Designing a minibinder against a Nonlabens capsule biosynthesis tyrosine phosphatase

The chemical problem at this site was that greasy side chains lay interspersed with lysines, across helices, loops and a short stretch of strand. Covering such a surface means keeping water off the hydrocarbon without leaving charges or backbone groups stranded. The target was a CpsB/CapC family capsule biosynthesis tyrosine phosphatase from Nonlabens, and the binder was a 93-residue miniprotein.

Target sequence: MSKNLKPILAHPERYRYIKSIDAYQDLKDRGFELQLNLLSLTEHYGEDSFQKAKSLLDKGMYEFIGTDAHKPSHLKKIKTIKIKKNQIDSIKKLVENHKLIFNI

Starting binder sequence: SRRFVERLLNARDSLLEALEELDDDSERVKGLKRFLRELKEKAEKAAREGDREELKRLARRFLDKFGEILEVMADHDGGFSVFPPVFQFFRNN

Structure prediction before any mutation:
Amino acid sequence: MSKNLKPILAHPERYRYIKSIDAYQDLKDRGFELQLNLLSLTEHYGEDSFQKAKSLLDKGMYEFIGTDAHKPSHLKKIKTIKIKKNQIDSIKKLVENHKLIFNI
Amino acid sequence: SRRFVERLLNARDSLLEALEELDDDSERVKGLKRFLRELKEKAEKAAREGDREELKRLARRFLDKFGEILEVMADHDGGFSVFPPVFQFFRNN
Repeated sequence: MSKNLKPILAHPERYRYIKSIDAYQDLKDRGFELQLNLLSLTEHYGEDSFQKAKSLLDKGMYEFIGTDAHKPSHLKKIKTIKIKKNQIDSIKKLVENHKLIFNI
Repeated sequence: SRRFVERLLNARDSLLEALEELDDDSERVKGLKRFLRELKEKAEKAAREGDREELKRLARRFLDKFGEILEVMADHDGGFSVFPPVFQFFRNN
């Protein structure tokens, strides 16, 4: 069997019990891949989740991005997200990962 | 499908609008705008002809250019809101 699927953790920045970047790195070392919830970058889920999301994105630790935006107020919030120069490489990695998943 | 093309073009519109707001006449930025304008025409043609493989090729080229467009936008004093429309392109693909 040539398939090798890694488990994906959705919105790990919202996990209250994870207190440090090293703990997230431990998860990645154990084979988990991380999916950012885009709303976390808007402070929608509070400052703790926002700072974790920012740190993980800045360090290039996410593999995927998702959105749970389904209300007009959610869409307004995600339009305010700004991409910074130090996040470009991380975002390029996310784009490449998504191309592989969608076979494009 | 129509949803795939709609999402691709919405993402393209977002990036073109962002580039058009720049005060930048460089050949690099002009080339990126031209690419995005041509992408719309090609994607609409491929959709009318039912050419799914061409639509996939155009989407791949769009995503390759997305990284370059982000670099250009970051060089013009940071911060811009093109991120969500591009990633919504992937959500229901």

All structures and outcomes here came from comparing computer predictions, and none was measured. Each mutant was made from the best design so far, called the parent, and its substitutions were carried forward only if it improved on that parent.

F80V brought no predicted change in binding from the parent. In the binder loop between helices 3 and 4, the phenylalanine had only grazed target I81, K82 and I83. Valine made a backbone hydrogen bond with target I83, while binder S81 lost touch with target K79. Gain and loss may have cancelled, and F80 stayed.

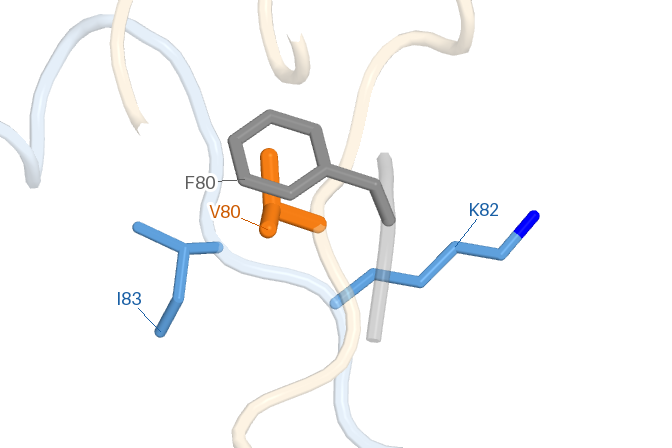
F80V beside target K82 and I83, with the old side chain in gray, the new one in orange and target residues in blue. The close-ups each come from a single predicted structure, whose polar contacts are dashed; a bond that most other predictions lack is treated as absent in the text.

The F87M mutant was predicted to associate about as readily as the parent. Either side chain on binder helix 4 lay against target I65, and binder F80 picked up a contact with target K82. A flexible hydrophobic residue apparently could stand in for the ring, but offered no advantage.

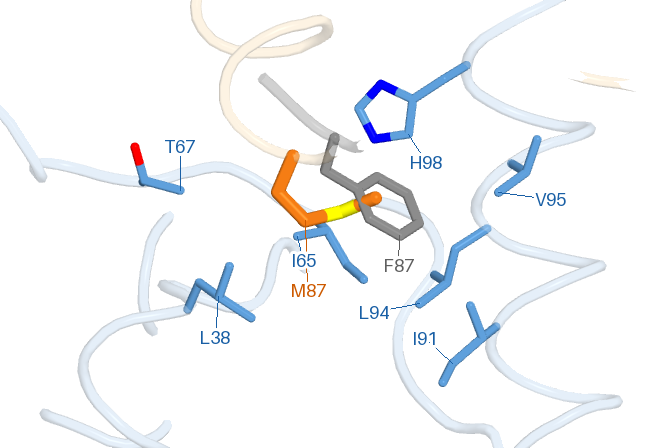
F87M among target L38, I65, T67, I91, L94, V95 and H98.

According to the structural model, R60N left binding essentially unaffected. The arginine on binder helix 3 had no consistent partner, whereas asparagine rested against target K99, and binder F4 reached target I104. These added contacts did not translate into a better design, so R60 remained.

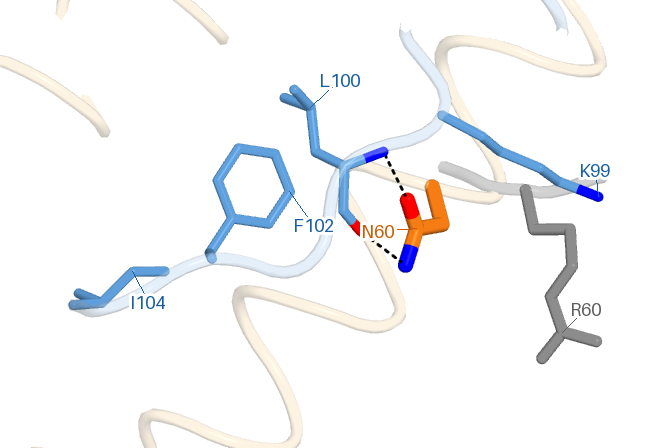
R60N near target K99, L100, F102 and I104.

G79E was a predicted improvement and became the new parent. The binder's loop glycine had made a backbone hydrogen bond with target I83. Glutamate instead lay along target K82, binder F80 took over the bond to I83, and binder G78 paired with the backbone of target K85. Binder R60 also bonded to the backbone of target I104, while binder S81 left target K79. An acid suits this lysine-rich stretch, but no salt bridge appeared, so the benefit may have come from the rearranged backbone pairing.

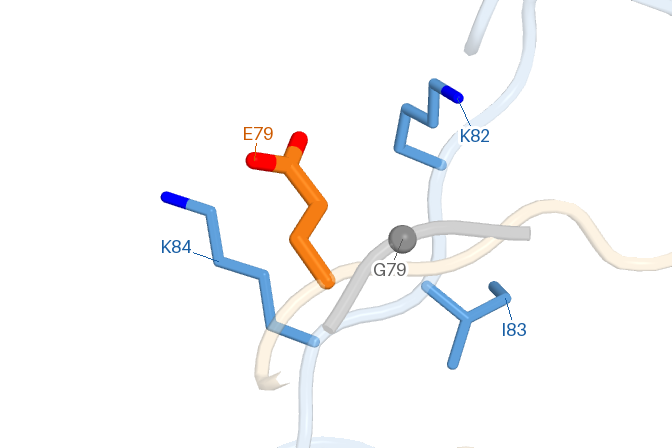
G79E alongside target K82, I83 and K84.

The L63Q mutant was expected to associate less readily than the parent. Leucine on binder helix 3 had sat against target V95 and K99, plausibly using the hydrocarbon stem of the lysine. With glutamine, the binder could not be placed reliably, so there were no new contacts to interpret. A polar amide was probably a poor match for that surface.

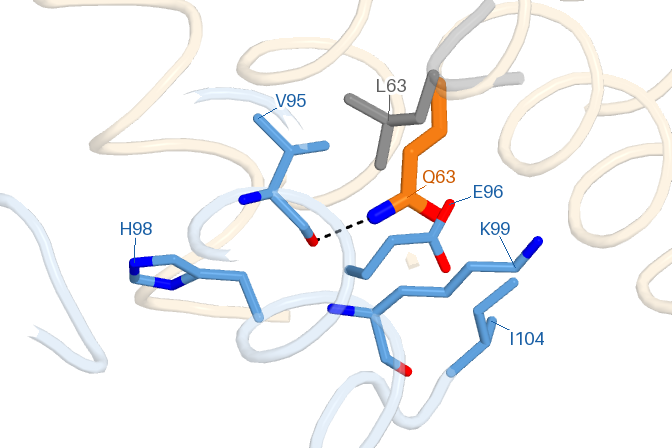
L63Q with target V95, E96, H98, K99 and I104.

In the model, D77E left binding about where it was. Neither acid at this binder loop position held a lasting contact with the target, so the extra methylene presumably had nothing to reach. Binder R60 lost a contact with target I104 at no apparent cost.

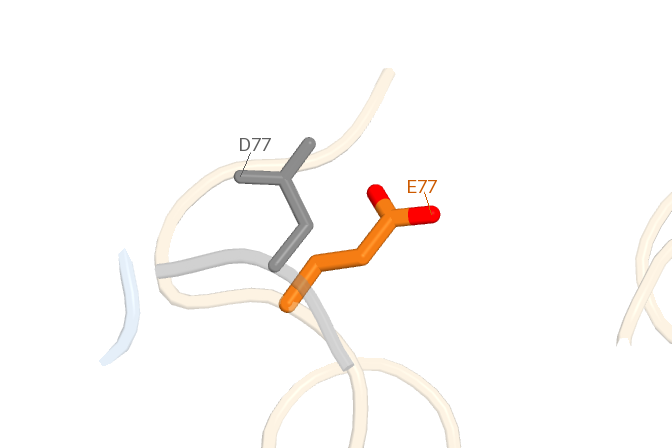
D77E in the binder loop, with no target residue close enough to be drawn.

V82G, P84A and F90I together gave a computed improvement on the parent, and all were kept. The binder's loop valine had only brushed target I83, and glycine had no stable partner. On binder helix 4, alanine retained the proline's contact with target I78 and added L38, while isoleucine lay against target H98 as phenylalanine had. Binder F83 reached target I81, and binder Q88 touched and hydrogen-bonded to target T67.

In exchange, binder L63 left target V95, and target K85 lost both its salt bridge with binder D75 and its backbone bond with binder G78. Removing a branched residue and a rigid proline may have let helix 4 settle differently, but no single substitution could be credited.

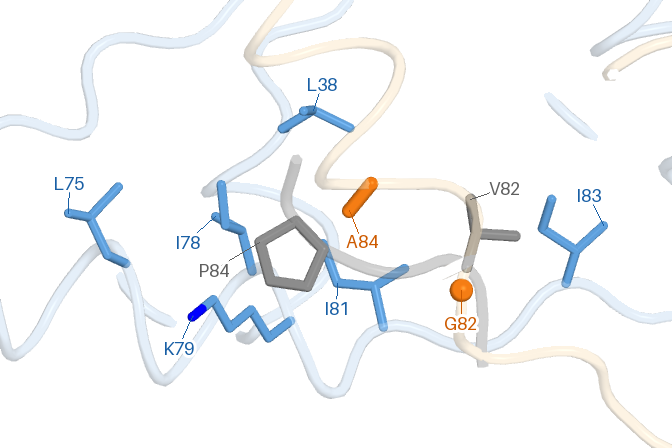
P84A and V82G near target L38, L75, I78, K79, I81 and I83.

The E71D mutant was predicted to associate more readily than the parent, and replaced it. Glutamate on binder helix 3 had both leaned on target K92 and formed a salt bridge with it, whereas aspartate kept just the bridge. A shorter acid may hold the same charge pair while giving up less flexibility, though the contacts alone did not explain the gain.

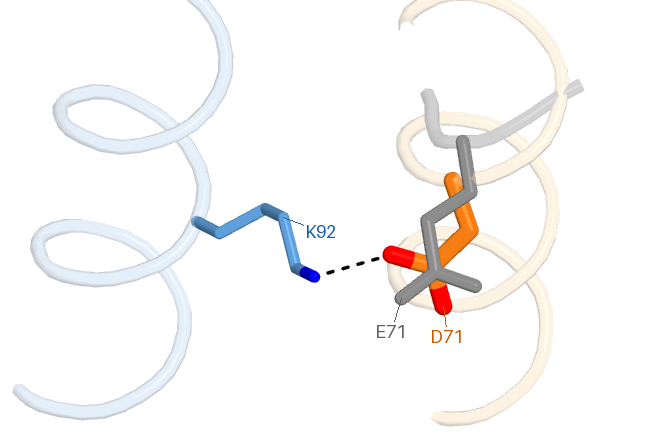
E71D opposite target K92.

According to the structural model, I90M with R91A increased binding, and this helix 4 pair was carried forward. Isoleucine had touched target H98 and F102. Methionine reached target L94, V95 and H98, and its backbone hydrogen-bonded to that histidine. Arginine had lain across target I65, G66 and H98, bonding to the I65 backbone, whereas alanine sat against target I65, G66 and T67.

Binder F4 and A59 also gained target F102, and the backbone of binder A74 bonded to target K85. Binder F83 lost target I81 and I91, and binder F87 lost target L94. A long hydrophobic residue beside a small one plausibly fitted the contours better, although neither substitution was tested alone.

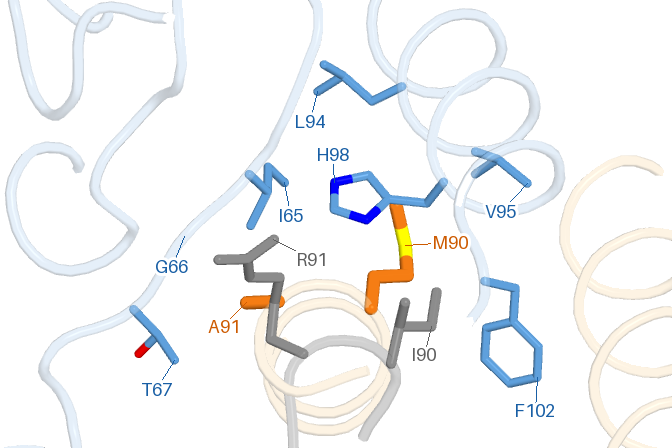
I90M and R91A with target I65, G66, T67, L94, V95, H98 and F102.

L63A was a large predicted regression from the parent. Alanine on binder helix 3 still touched target K99 and even added F102, but binder F4 and A59 lost that phenylalanine, and binder M90 lost target L94. Taken with L63Q, this suggested that the position needed both bulk and nonpolar character, perhaps to keep the surrounding contacts in place.

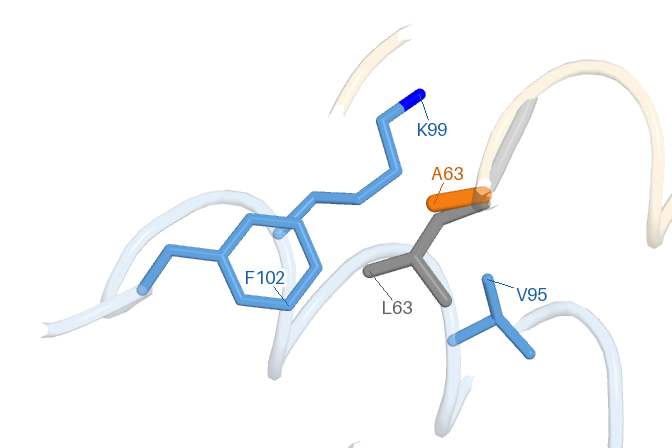
L63A beside target V95, K99 and F102.

The F89Y mutant was modelled as associating less readily than the parent. Both rings on binder helix 4 rested against target F102, so the contacts did not account for the decline. One possibility was that the added hydroxyl lost some water without finding a hydrogen-bond partner.

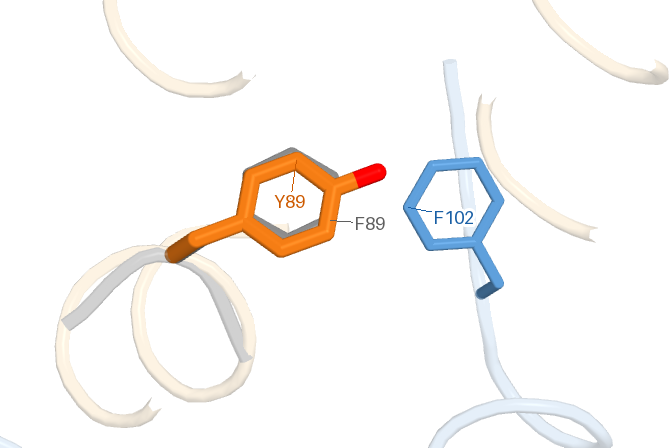
F89Y next to target F102.

The model indicated that A91S decreased binding. Alanine on binder helix 4 had covered target I65, G66 and T67, but serine retained only G66, and binder Q88 lost its hydrogen bond to target T67. Small size alone seemed insufficient, with a plain methyl suiting this close approach better than a polar group.

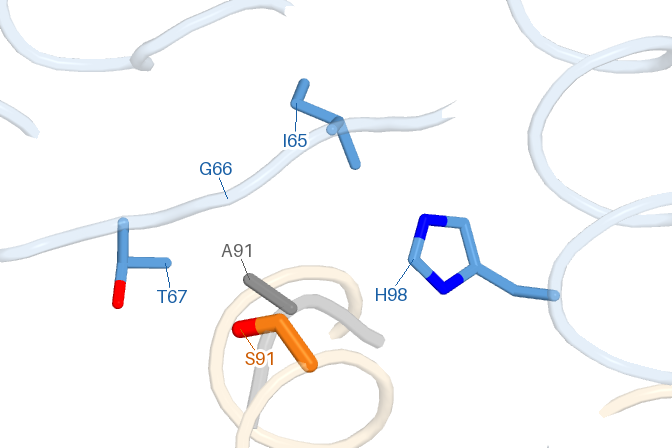
A91S facing target I65, G66, T67 and H98.

F89H produced a steep computed drop from the parent. Histidine on binder helix 4 only skimmed target F102, where phenylalanine had made steady contact. Binder A59 also lost target F102 and binder M90 lost target L94, although binder G78 regained its backbone bond with target K85. Tyrosine and histidine together suggested that this spot preferred a fully nonpolar ring, since the smaller, more polar one fared worse.

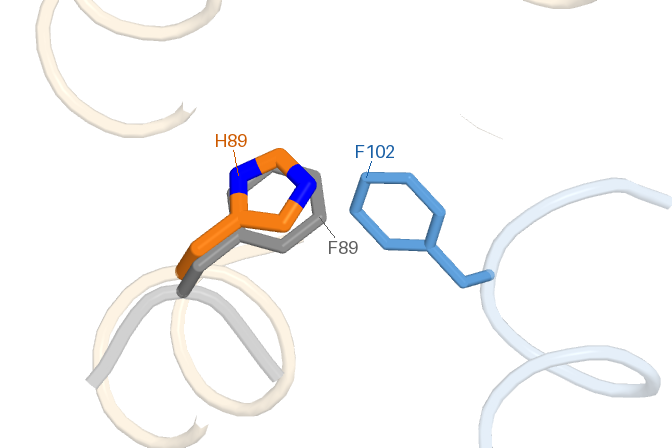
F89H next to target F102.

The mutant combining R52E, L63R and F80P was predicted to associate far less readily than the parent. On binder helix 3, E52 made fuller contact with target I104 than arginine had, while R63 met target L100 instead of K99. In the binder loop, proline preserved the backbone bond with target I83 but traded contacts with target K84 and K85 for one with I83.

The salt bridge from binder D64 to target K99 disappeared, as did the hydrogen bonds from binder A74 and Q88 to target K85 and T67, respectively. Replacing L63 with a positive charge near a lysine was a reasonable suspect, but its effect could not be separated from the others.

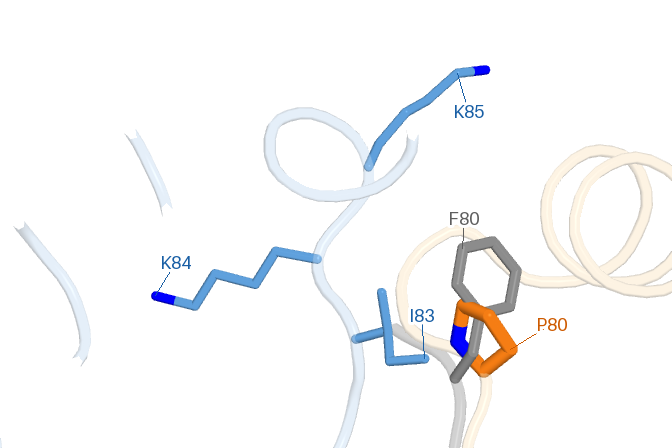
F80P alongside target I83, K84 and K85.

According to the structural model, G67Q increased binding, giving a new parent. Glycine on binder helix 3 had offered the target no lasting contact. Glutamine stretched across target K92 and V95 and hydrogen-bonded to E96. Binder L63 recovered target V95, and target K85 exchanged its hydrogen bond with binder A74 for one with binder G78, while binder F4 left target F102. Glutamine probably filled a gap with its methylenes while its amide served the polar edge, and it generally supports a helix better than glycine does.

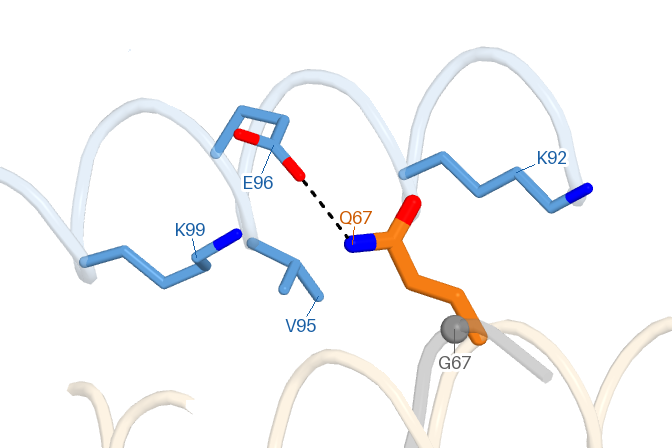
G67Q among target K92, V95, E96 and K99.

D64A, Q67V and L70T, all on binder helix 3, amounted to a large predicted regression. Alanine removed an acid that sat close to the like charge of target E96, but also removed the salt bridge to target K99. Valine kept target V95 while losing K92 and the bond to E96, and threonine kept target I88 while losing I91. Binder R60, L63 and A74 lost interactions with target K99, V95 and K85, respectively, though binder A84 gained target I81. Shortening these side chains together likely thinned the helix face too much.

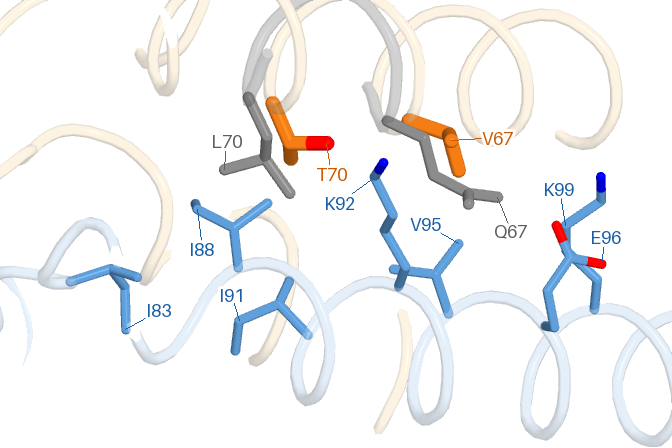
Q67V and L70T with target I83, I88, I91, K92, V95, E96 and K99.

The mutant carrying R60K, M90H and N93R was expected to associate much less readily than the parent. Lysine on binder helix 3 still touched target F102 but lacked the arginine's hydrogen bond to the target K99 backbone. Histidine on binder helix 4 merely grazed target H98 and F102, giving up the methionine's hold on L94, V95 and H98. At the binder's C terminus, arginine lost the asparagine's contact with target F102 and its backbone pairing with target N103.

The whole binder shifted, with its Q67, L70 and A74 gaining contacts around target I88 and K92. Binder F4 and K56 left target I104, and binder L63 left target V95. The substitutions seemed jointly to have loosened the grip on the target's C-terminal end.

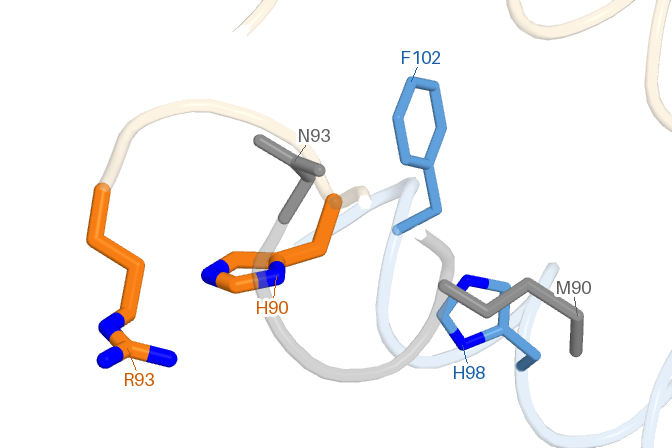
M90H and N93R near target H98 and F102, with the old binder superimposed on the new pose.

The best design overall was therefore the G67Q mutant, which also carried E71D, G79E, V82G, P84A, F90M (by way of isoleucine) and R91A. It was predicted to bind far better than the starting design, and its interface was modelled with confidence.

Final binder sequence: SRRFVERLLNARDSLLEALEELDDDSERVKGLKRFLRELKEKAEKAAREGDREELKRLARRFLDKFQEILDVMADHDGEFSGFAPVFQFMANN

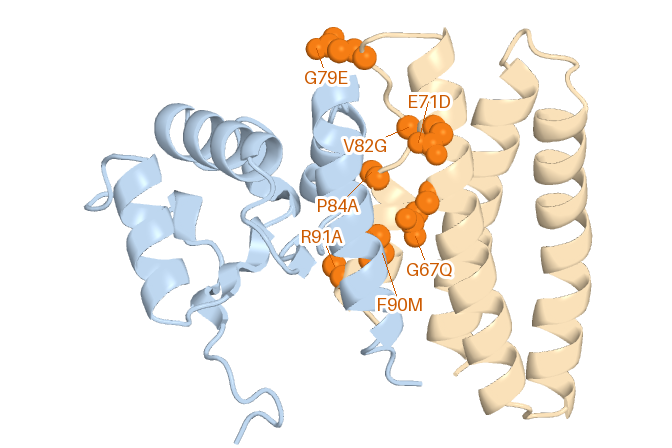
The whole final complex, with the target in pale blue, the binder in pale orange and side chains that differ from the start as orange spheres.

The predictions favored a hydrophobic center with polar residues at its edges. On binder helix 3, L63, F66 and L70 covered target I88, I91 and V95, with leucine preferred at 63. Beside them, a glutamine at binder position 67 reached target E96, a short acid at 71 paired with target K92, and binder D64 paired with target K99. On binder helix 4, the favored pattern was a large hydrophobic residue at 87, phenylalanine at 89 against target F102, and methionine at 90 with alanine at 91, the latter two supported as a pair. The connecting binder loop did best with glutamate at 79 and backbone bonds to target I83 and K85, while the small residues at 82 and 84 were favored only as part of a group.

The predictions argued against shrinking binder position 63 or adding polarity at 63, 89 or 91. They also disfavored trimming binder positions 64, 67 and 70 together, and the combined replacement of binder R60, M90 and N93 that disturbed the contacts along the target's C-terminal end.